# Sequence changes in a minibinder against a Tsukamurella XRE-family protein

The target is a putative transcriptional regulator of the XRE family from Tsukamurella.

Target sequence: MSQASPSRPLSERLRFLFDYVYPRGREPFTPTEAVDAIRRAGGSMTTGHLSQLMSGKRANPGLGVLLELAGFFHVPLDYFADDELSEQIRSDIIAGAAVRDSGNRGVAARRYDPYRRYAEWTAGS

Starting binder sequence: SVEEAREFVRSVFRSEGGELLARIMLMAVRVLRRSPERIEELAREGSPHARALAERLKRYSPEERRRFLEEAERVYEEALAQ

Predicted structure:
Amino acid sequence: MSQASPSRPLSERLRFLFDYVYPRGREPFTPTEAVDAIRRAGGSMTTGHLSQLMSGKRANPGLGVLLELAGFFHVPLDYFADDELSEQIRSDIIAGAAVRDSGNRGVAARRYDPYRRYAEWTAGS
Amino acid sequence: SVEEAREFVRSVFRSEGGELLARIMLMAVRVLRRSPERIEELAREGSPHARALAERLKRYSPEERRRFLEEAERVYEEALAQ
Repeated sequence: MSQASPSRPLSERLRFLFDYVYPRGREPFTPTEAVDAIRRAGGSMTTGHLSQLMSGKRANPGLGVLLELAGFFHVPLDYFADDELSEQIRSDIIAGAAVRDSGNRGVAARRYDPYRRYAEWTAGS
Repeated sequence: SVEEAREFVRSVFRSEGGELLARIMLMAVRVLRRSPERIEELAREGSPHARALAERLKRYSPEERRRFLEEAERVYEEALAQ
């Protein structure tokens, strides 16, 4: 029997992104910063909507909302699934954050860095 | 057509949404390439640019849709690699 991938609530997945995904030399993004950036990009996200998703009061956003979040954090949409690929993406994020925090070499940081060009990140996959 | 895909991608880069909008649209293109049944979902619930993509794809045959999405993905990837 294949080992089943863990199921994670959307609220946990979002808190993880805010906790781990931000550039070297700053603190984690606030929800307000994320909403502001997404709205400047033409998205429809609001602070109230994101707050409900992060608290778990709202668990089933539409595809458009997930794409806006995926775009902001530079993660593939597959991150939000409950499968083995989503767990690999989560592991890559943890590794990238550790590299960012250690003051390290550019090669390891390029596996996942939300502020590198997207193609460089996806080419490392 | 391939030229329609290139023009669609160019219009996104000309918009005020910048690089973040282009990333959102690349992800939309990738999702719809893999799961074309989600076109209706995106047409209903997407941001304006994502809805425009979905509405255009609804008018295409499956083969036209596939060609459009393949080229759009290629152009977004090249532009974002810079």

All structures and outcomes described here are computed predictions, not measurements.

1. The first mutant is E45D/S47T, with the starting design as the baseline. E45, in binder helix 3, rests against target G62, while the loop residue S47 grazes target G42, G43 and E68. Predicted binding is essentially unchanged, and the baseline stays. D45 hydrogen-bonds to the target backbone at G62, L63 and G64, and T47 lies against target G43 and E68. The new hydrogen bonds may only repay the cost of displacing water.

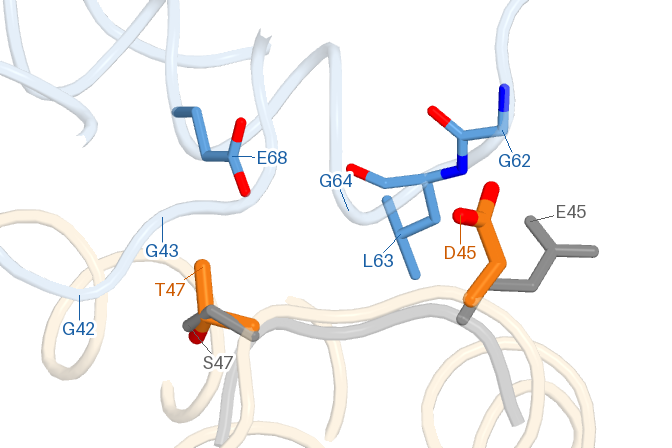
E45D/S47T, with old side chains in gray, new ones in orange, and target G42, G43, G62, L63, G64 and E68 in blue. Here and below, any dashes link polar atoms that lie close in one sampled model; a bond that most other predictions lack is treated as absent in the text.

2. R30S/R38L replaces R30 in binder helix 2, which has no stable target contact, and R38 in helix 3, which leans on target L63. The mutant ranks about level with the baseline and is not kept. L38 still meets L63, and binder E41 gains a hydrogen bond to that residue's backbone. The contact at position 38 probably relies on nonpolar atoms more than on charge.

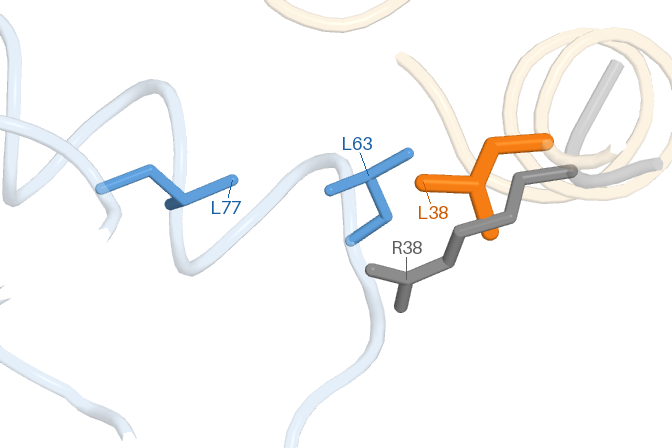
R38L with target L63 and L77.

3. L20I/L21F alters neighbors in binder helix 2. L20 sits among target A37, A41, G71 and F72, whereas L21 only brushes A41. This mutant is a poorer predicted binder and is dropped. I20 retains only A41 and F72, F21 presses on A41, and binder V31 loses target L77. Either the branching of isoleucine or the bulk of phenylalanine could disturb the seating of the helix.

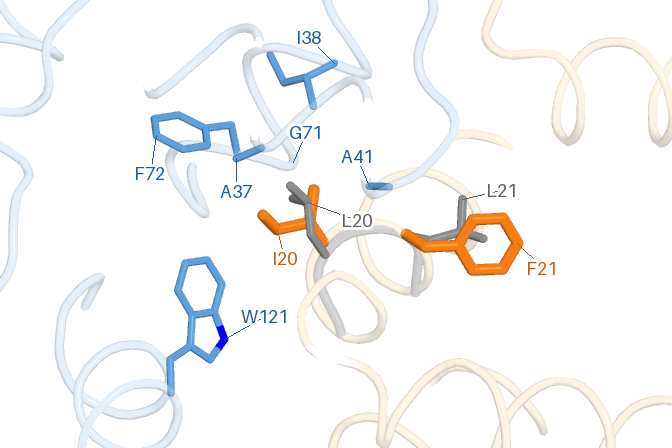
L20I/L21F with target A37, I38, A41, G71, F72 and W121.

4. L20V/A81D shortens the same leucine and replaces A81 in binder helix 5, which lightly touches target R117. Predicted binding is about the same, so the baseline stands. V20 reaches only target A41, and D81 has no lasting contact. Binder L21 and R23 settle against target A41 and G71, respectively, perhaps compensating. Tolerance of a branched valine suggests that F21 contributes to the decline in mutant 3.

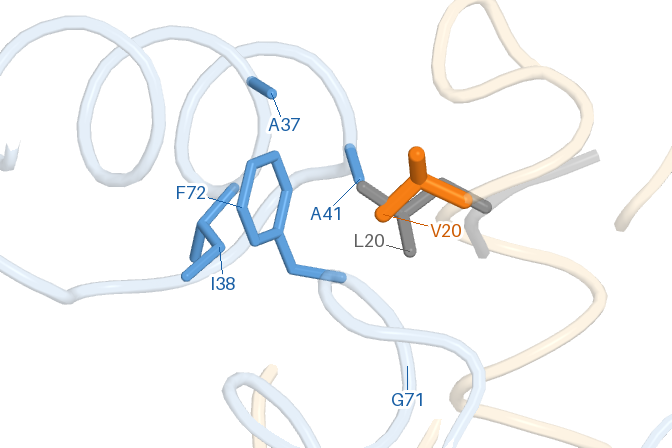
L20V with target A37, I38, A41, G71 and F72.

5. A28Y/A81S changes binder alanines with marginal contacts: A28 in helix 2 with target L67, and A81 with target R117. The mutant is predicted to bind far more weakly and is discarded. Y28 lies against target G64 and L67, while S81 makes no stable contact. Other contacts appear, but binder L20, I24 and V31 lose target G71, L67 and L77, respectively. The large ring plausibly acts as a wedge that shifts helix 2.

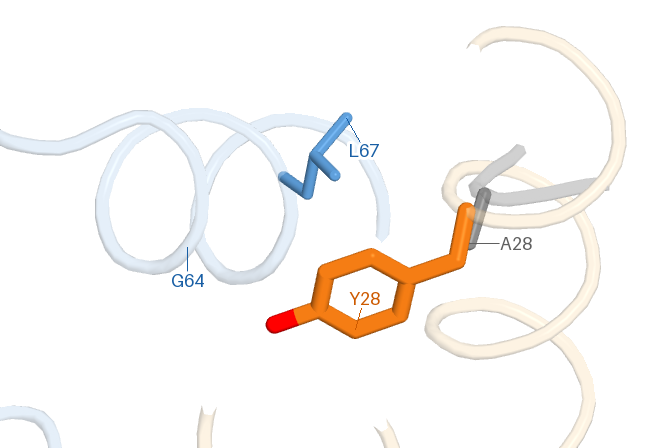
A28Y with target G64 and L67.

6. L21Y/R38W puts aromatic rings in place of binder L21, which skims target A41, and R38, which rests on target L63. It ranks far worse, and neither change is kept. The binder cannot be placed reliably on the target, so there are no new contacts to interpret. Crowding at position 21 would agree with mutant 3, although tryptophan at 38 may also be too large.

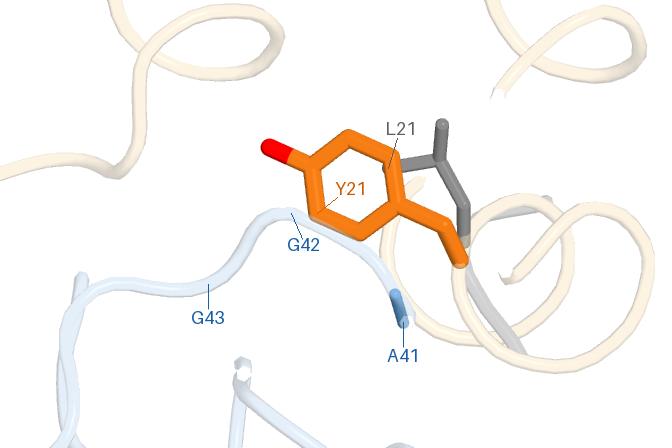
L21Y with target A41, G42 and G43.

7. In I24R/L80V, the outgoing I24 of binder helix 2 packs against target L67 and E68, while L80 of helix 5 has no persistent contact. Predicted binding is reduced, leaving the baseline in place. R24 keeps those partners and hydrogen-bonds to the backbone of target I38 and A41, but binder L20 loses target A37. V80 stays out of contact. Burying a charge at position 24 probably costs more than the hydrogen bonds return.

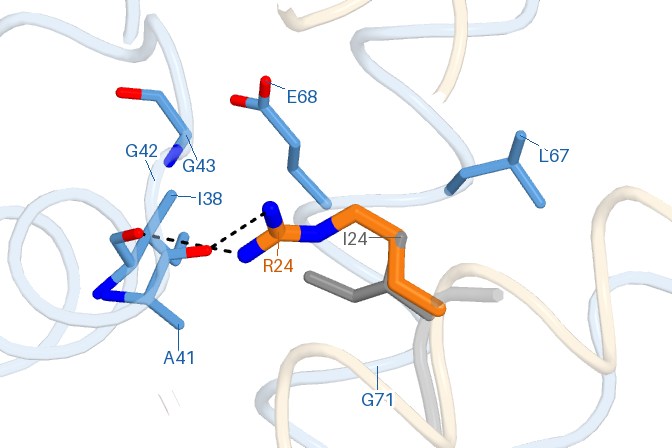
I24R with target I38, A41, L67, E68 and nearby glycines.

8. L20Q/M27R introduces polar side chains into binder helix 2, where L20 contacts target A37, A41, G71 and F72, and M27 covers target A70 and G71. The result is a poorer predicted binder, which is set aside. Q20 hydrogen-bonds to the target backbone at G71, and R27 does so at A70 and V75, while binder R23 loses its bond to G71. Trading nonpolar packing for groups that must shed water may explain the decline, but either change could be responsible.

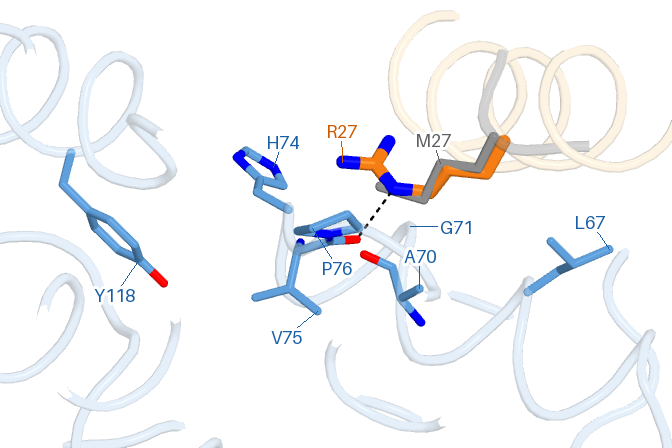
M27R with target L67, A70, G71, H74, V75, P76 and Y118.

9. R34K/A81W changes R34 of binder helix 2, which forms a salt bridge with target D78, and A81, at the edge of target R117. The ranking hardly moves, and the baseline is retained. K34 holds no stable contact, and W81 lies against target R116. Either the salt bridge is worth little, or the tryptophan contact offsets its loss.

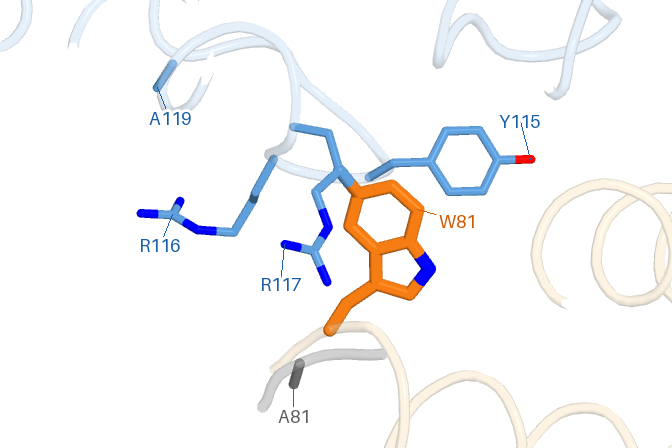
A81W with target Y115, R116, R117 and A119.

10. E16P/Q82R alters binder loop residues: E16 grazes target R40, and the terminal Q82 has no regular partner. Predicted binding is effectively unchanged, and the mutant is not adopted. P16 and R82 engage the target no more than their predecessors, though binder R23 gains contact with target G71. Both changes appear too peripheral to matter much.

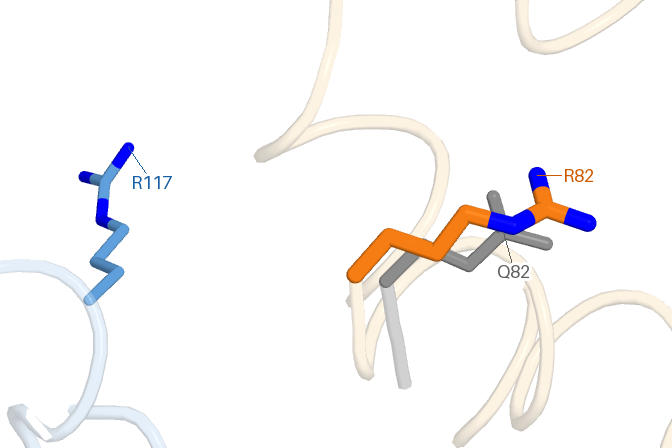
Q82R with target R117.

11. L21A/L42R replaces binder L21, in faint contact with target A41, and L42 of helix 3, which packs against target L63. This mutant is predicted to bind more weakly and is dropped. A21 sits against A41, but R42 only skims target L63, G64 and L67. Despite some gains elsewhere, binder V31, R34 and E41 lose target L77, D78 and L63, respectively. These losses suggest that a charge at position 42 unsettles the target's leucine patch, though L21A may contribute.

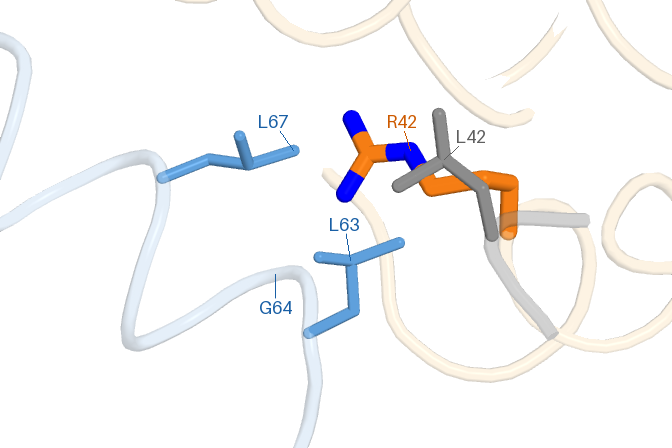
L42R with target L63, G64 and L67.

12. A28M/R38Y changes binder A28, which scarcely reaches target L67, and R38, which lies on target L63. Predicted binding is improved, and the mutant becomes the baseline. M28 packs against L67 and Y38 against L63. Binder E41 trades its packing on L63 for a hydrogen bond to the backbone, and binder V31 loses target L77. Flexible methionine may fill space that the rigid tyrosine of mutant 5 cannot fit, while Y38 may cover L63 well; their shares are not separated.

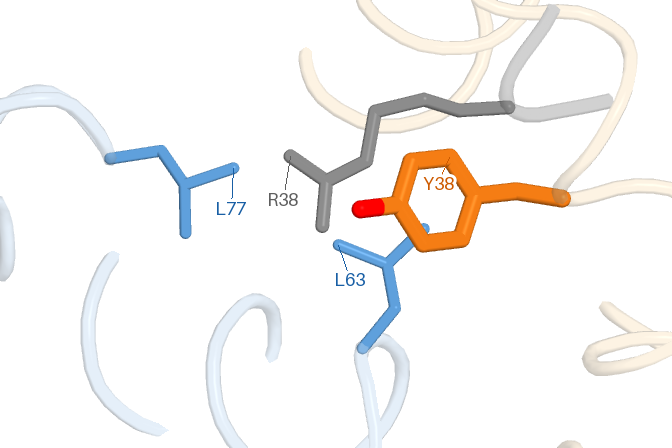
R38Y with target L63 and L77.

13. M27E/V31L falls in binder helix 2. In the new baseline, M27 contacts target L67 and A70, and V31 only brushes target L63, L67 and L77. The mutant is a better predicted binder, and both changes are carried forward. E27 rests on target P76 and hydrogen-bonds to the L77 backbone, while L31 packs against L63 and L77. Binder L20 also gains target I38, and binder L42 gains target L67. The carboxylate probably accepts a bond from an exposed amide at the start of a target helix, and the longer leucine may close a gap.

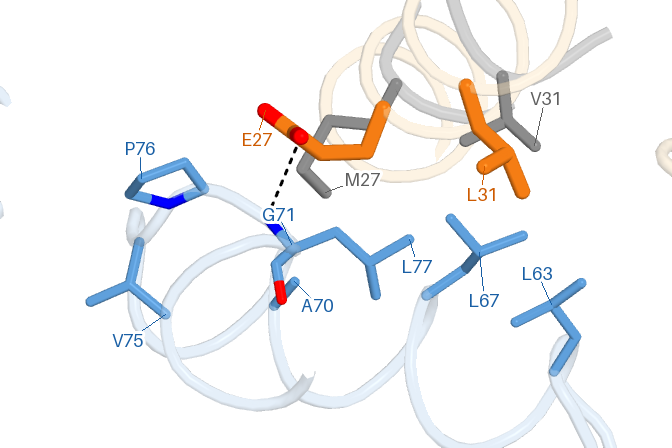
M27E/V31L with target L63, L67, A70, G71, V75, P76 and L77.

14. S15E/Y76L replaces S15 in a binder loop and Y76 in binder helix 5, neither of which touches the target consistently. The mutant is predicted to bind more tightly and takes over as the baseline. E15 and L76 likewise lack stable target contacts, so the contacts do not explain the gain. An effect on the binder's own fold or charge is possible.

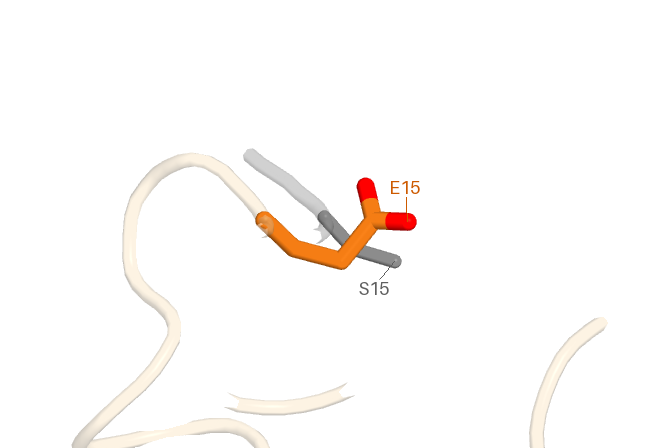
S15E, with no target residue near enough to be drawn.

15. L21H/R34E changes binder L21, still just touching target A41, and reverses the charge of R34, the partner of target D78. Predicted binding is greatly reduced, and the baseline holds. H21 contacts A41 and hydrogen-bonds to its backbone, but E34 has no stable partner and binder E27 loses target P76. Repulsion from D78, a poorly accommodated ring at position 21, or both could account for the drop.

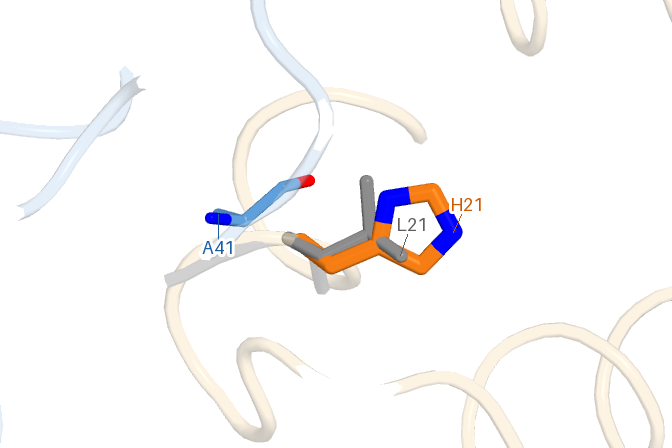
L21H with target A41.

16. L20E/L42Y replaces binder L20, now surrounded by target A37, I38, A41, G71 and F72, and L42, which spans target L63 and L67. This is a far poorer predicted binder and is discarded. No reliable arrangement of the complex emerges, so any explanation is tentative. A carboxylate would be costly in the nonpolar site around position 20, and tyrosine may crowd the target leucines.

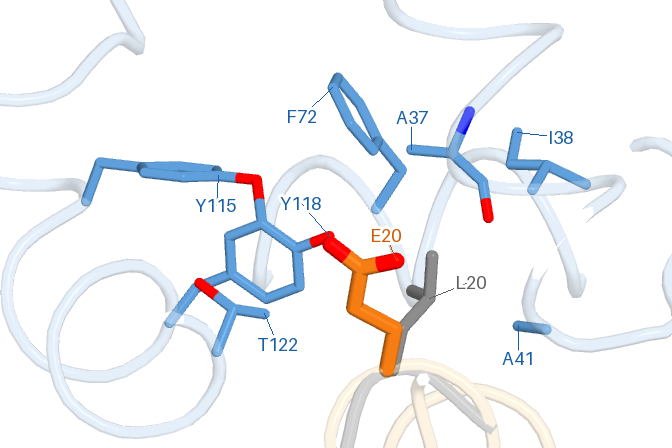
L20E laid onto the baseline's pose, with target residues including A37, I38, A41 and F72.

17. L21F/R34F places phenylalanine at binder L21, which grazes target A41, and at R34, which pairs with target D78. The mutant ranks far worse and is not kept. F21 presses on A41, F34 finds no lasting contact, and binder E27 and E41 lose their packing on target P76 and L63, respectively. Because mutant 9 tolerates loss of the salt bridge, the ring at 21 is a likely contributor, although F34 may carry its own penalty.

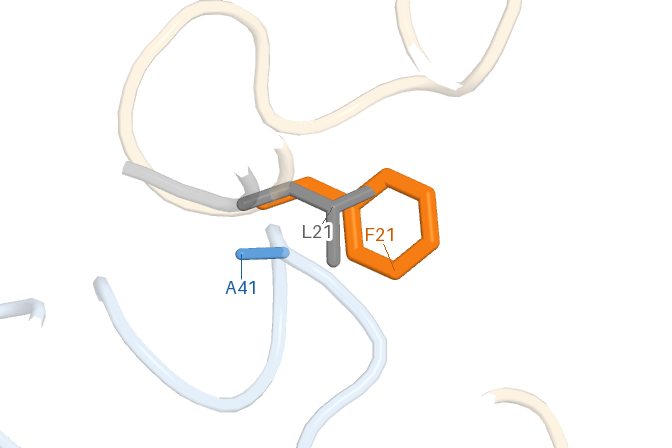
L21F with target A41.

18. R23L/Q82I changes R23 of binder helix 2 and the unengaged terminal Q82. R23 lies against target G71 and H74 and hydrogen-bonds to H74, but sits near the like charge of target R117. Predicted binding is about the same, and the baseline remains. L23 keeps the packing on G71 and H74, and I82 meets R117. Relief of repulsion or the added contact may balance the lost hydrogen bond.

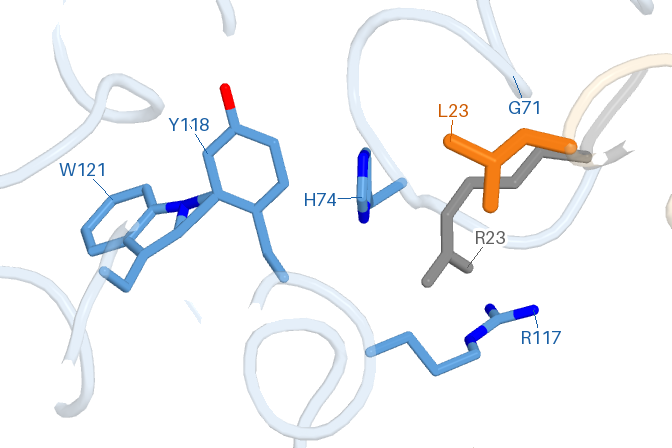
R23L with target G71, H74, R117, Y118 and W121.

The best design overall is mutant 14, which carries S15E/M27E/A28M/V31L/R38Y/Y76L. It ranks far better than the starting design, and its interface is predicted with confidence.

Final binder sequence: SVEEAREFVRSVFREEGGELLARIMLEMVRLLRRSPEYIEELAREGSPHARALAERLKRYSPEERRRFLEEAERVLEEALAQ

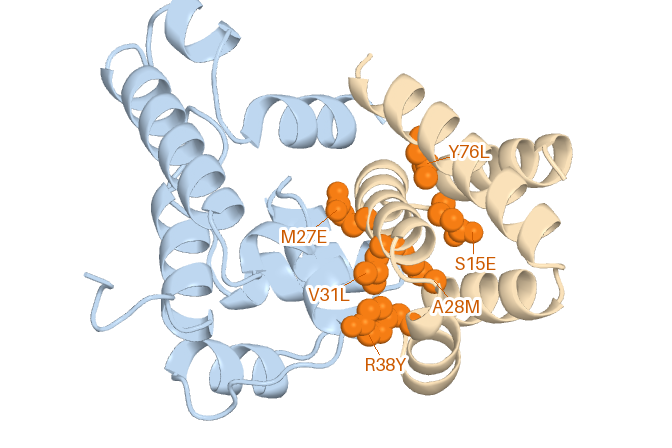
The final complex, with the target in pale blue, the binder in pale orange, and side chains that differ from the start as orange spheres.

Against this target, the predictions favor a largely nonpolar face built from binder helices 2 and 3. At one end, binder L20 fits among target A37, I38, A41, G71 and F72, with valine apparently tolerated, and binder I24 lies on target L67 and E68. At the other, target L63, L67 and L77 are covered by flexible methionine at binder position 28, leucines at 31 and 42, and tyrosine at 38, with binder E41 alongside.

The favored polar contacts flank this face: binder E27 bonds to the backbone of target L77, and binder R34 pairs with target D78, although that bridge may be dispensable. Binder position 23 can cover target G71 and H74 with either arginine or leucine. S15E/Y76L is also favored, without an evident contact to explain it.

The predictions disfavor mutants with polar or charged residues at binder position 20, arginine at 24, 27 or 42, tyrosine at 28 or 42, tryptophan at 38, or glutamate or phenylalanine at 34. Every mutant that replaces L21 ranks worse, and most of these place a ring there. Since all changes come in pairs, these preferences for single positions remain inferences. Overall, the predictions favor filling gaps with moderately sized nonpolar side chains, and added hydrogen bonds alone are a poor guide to improvement.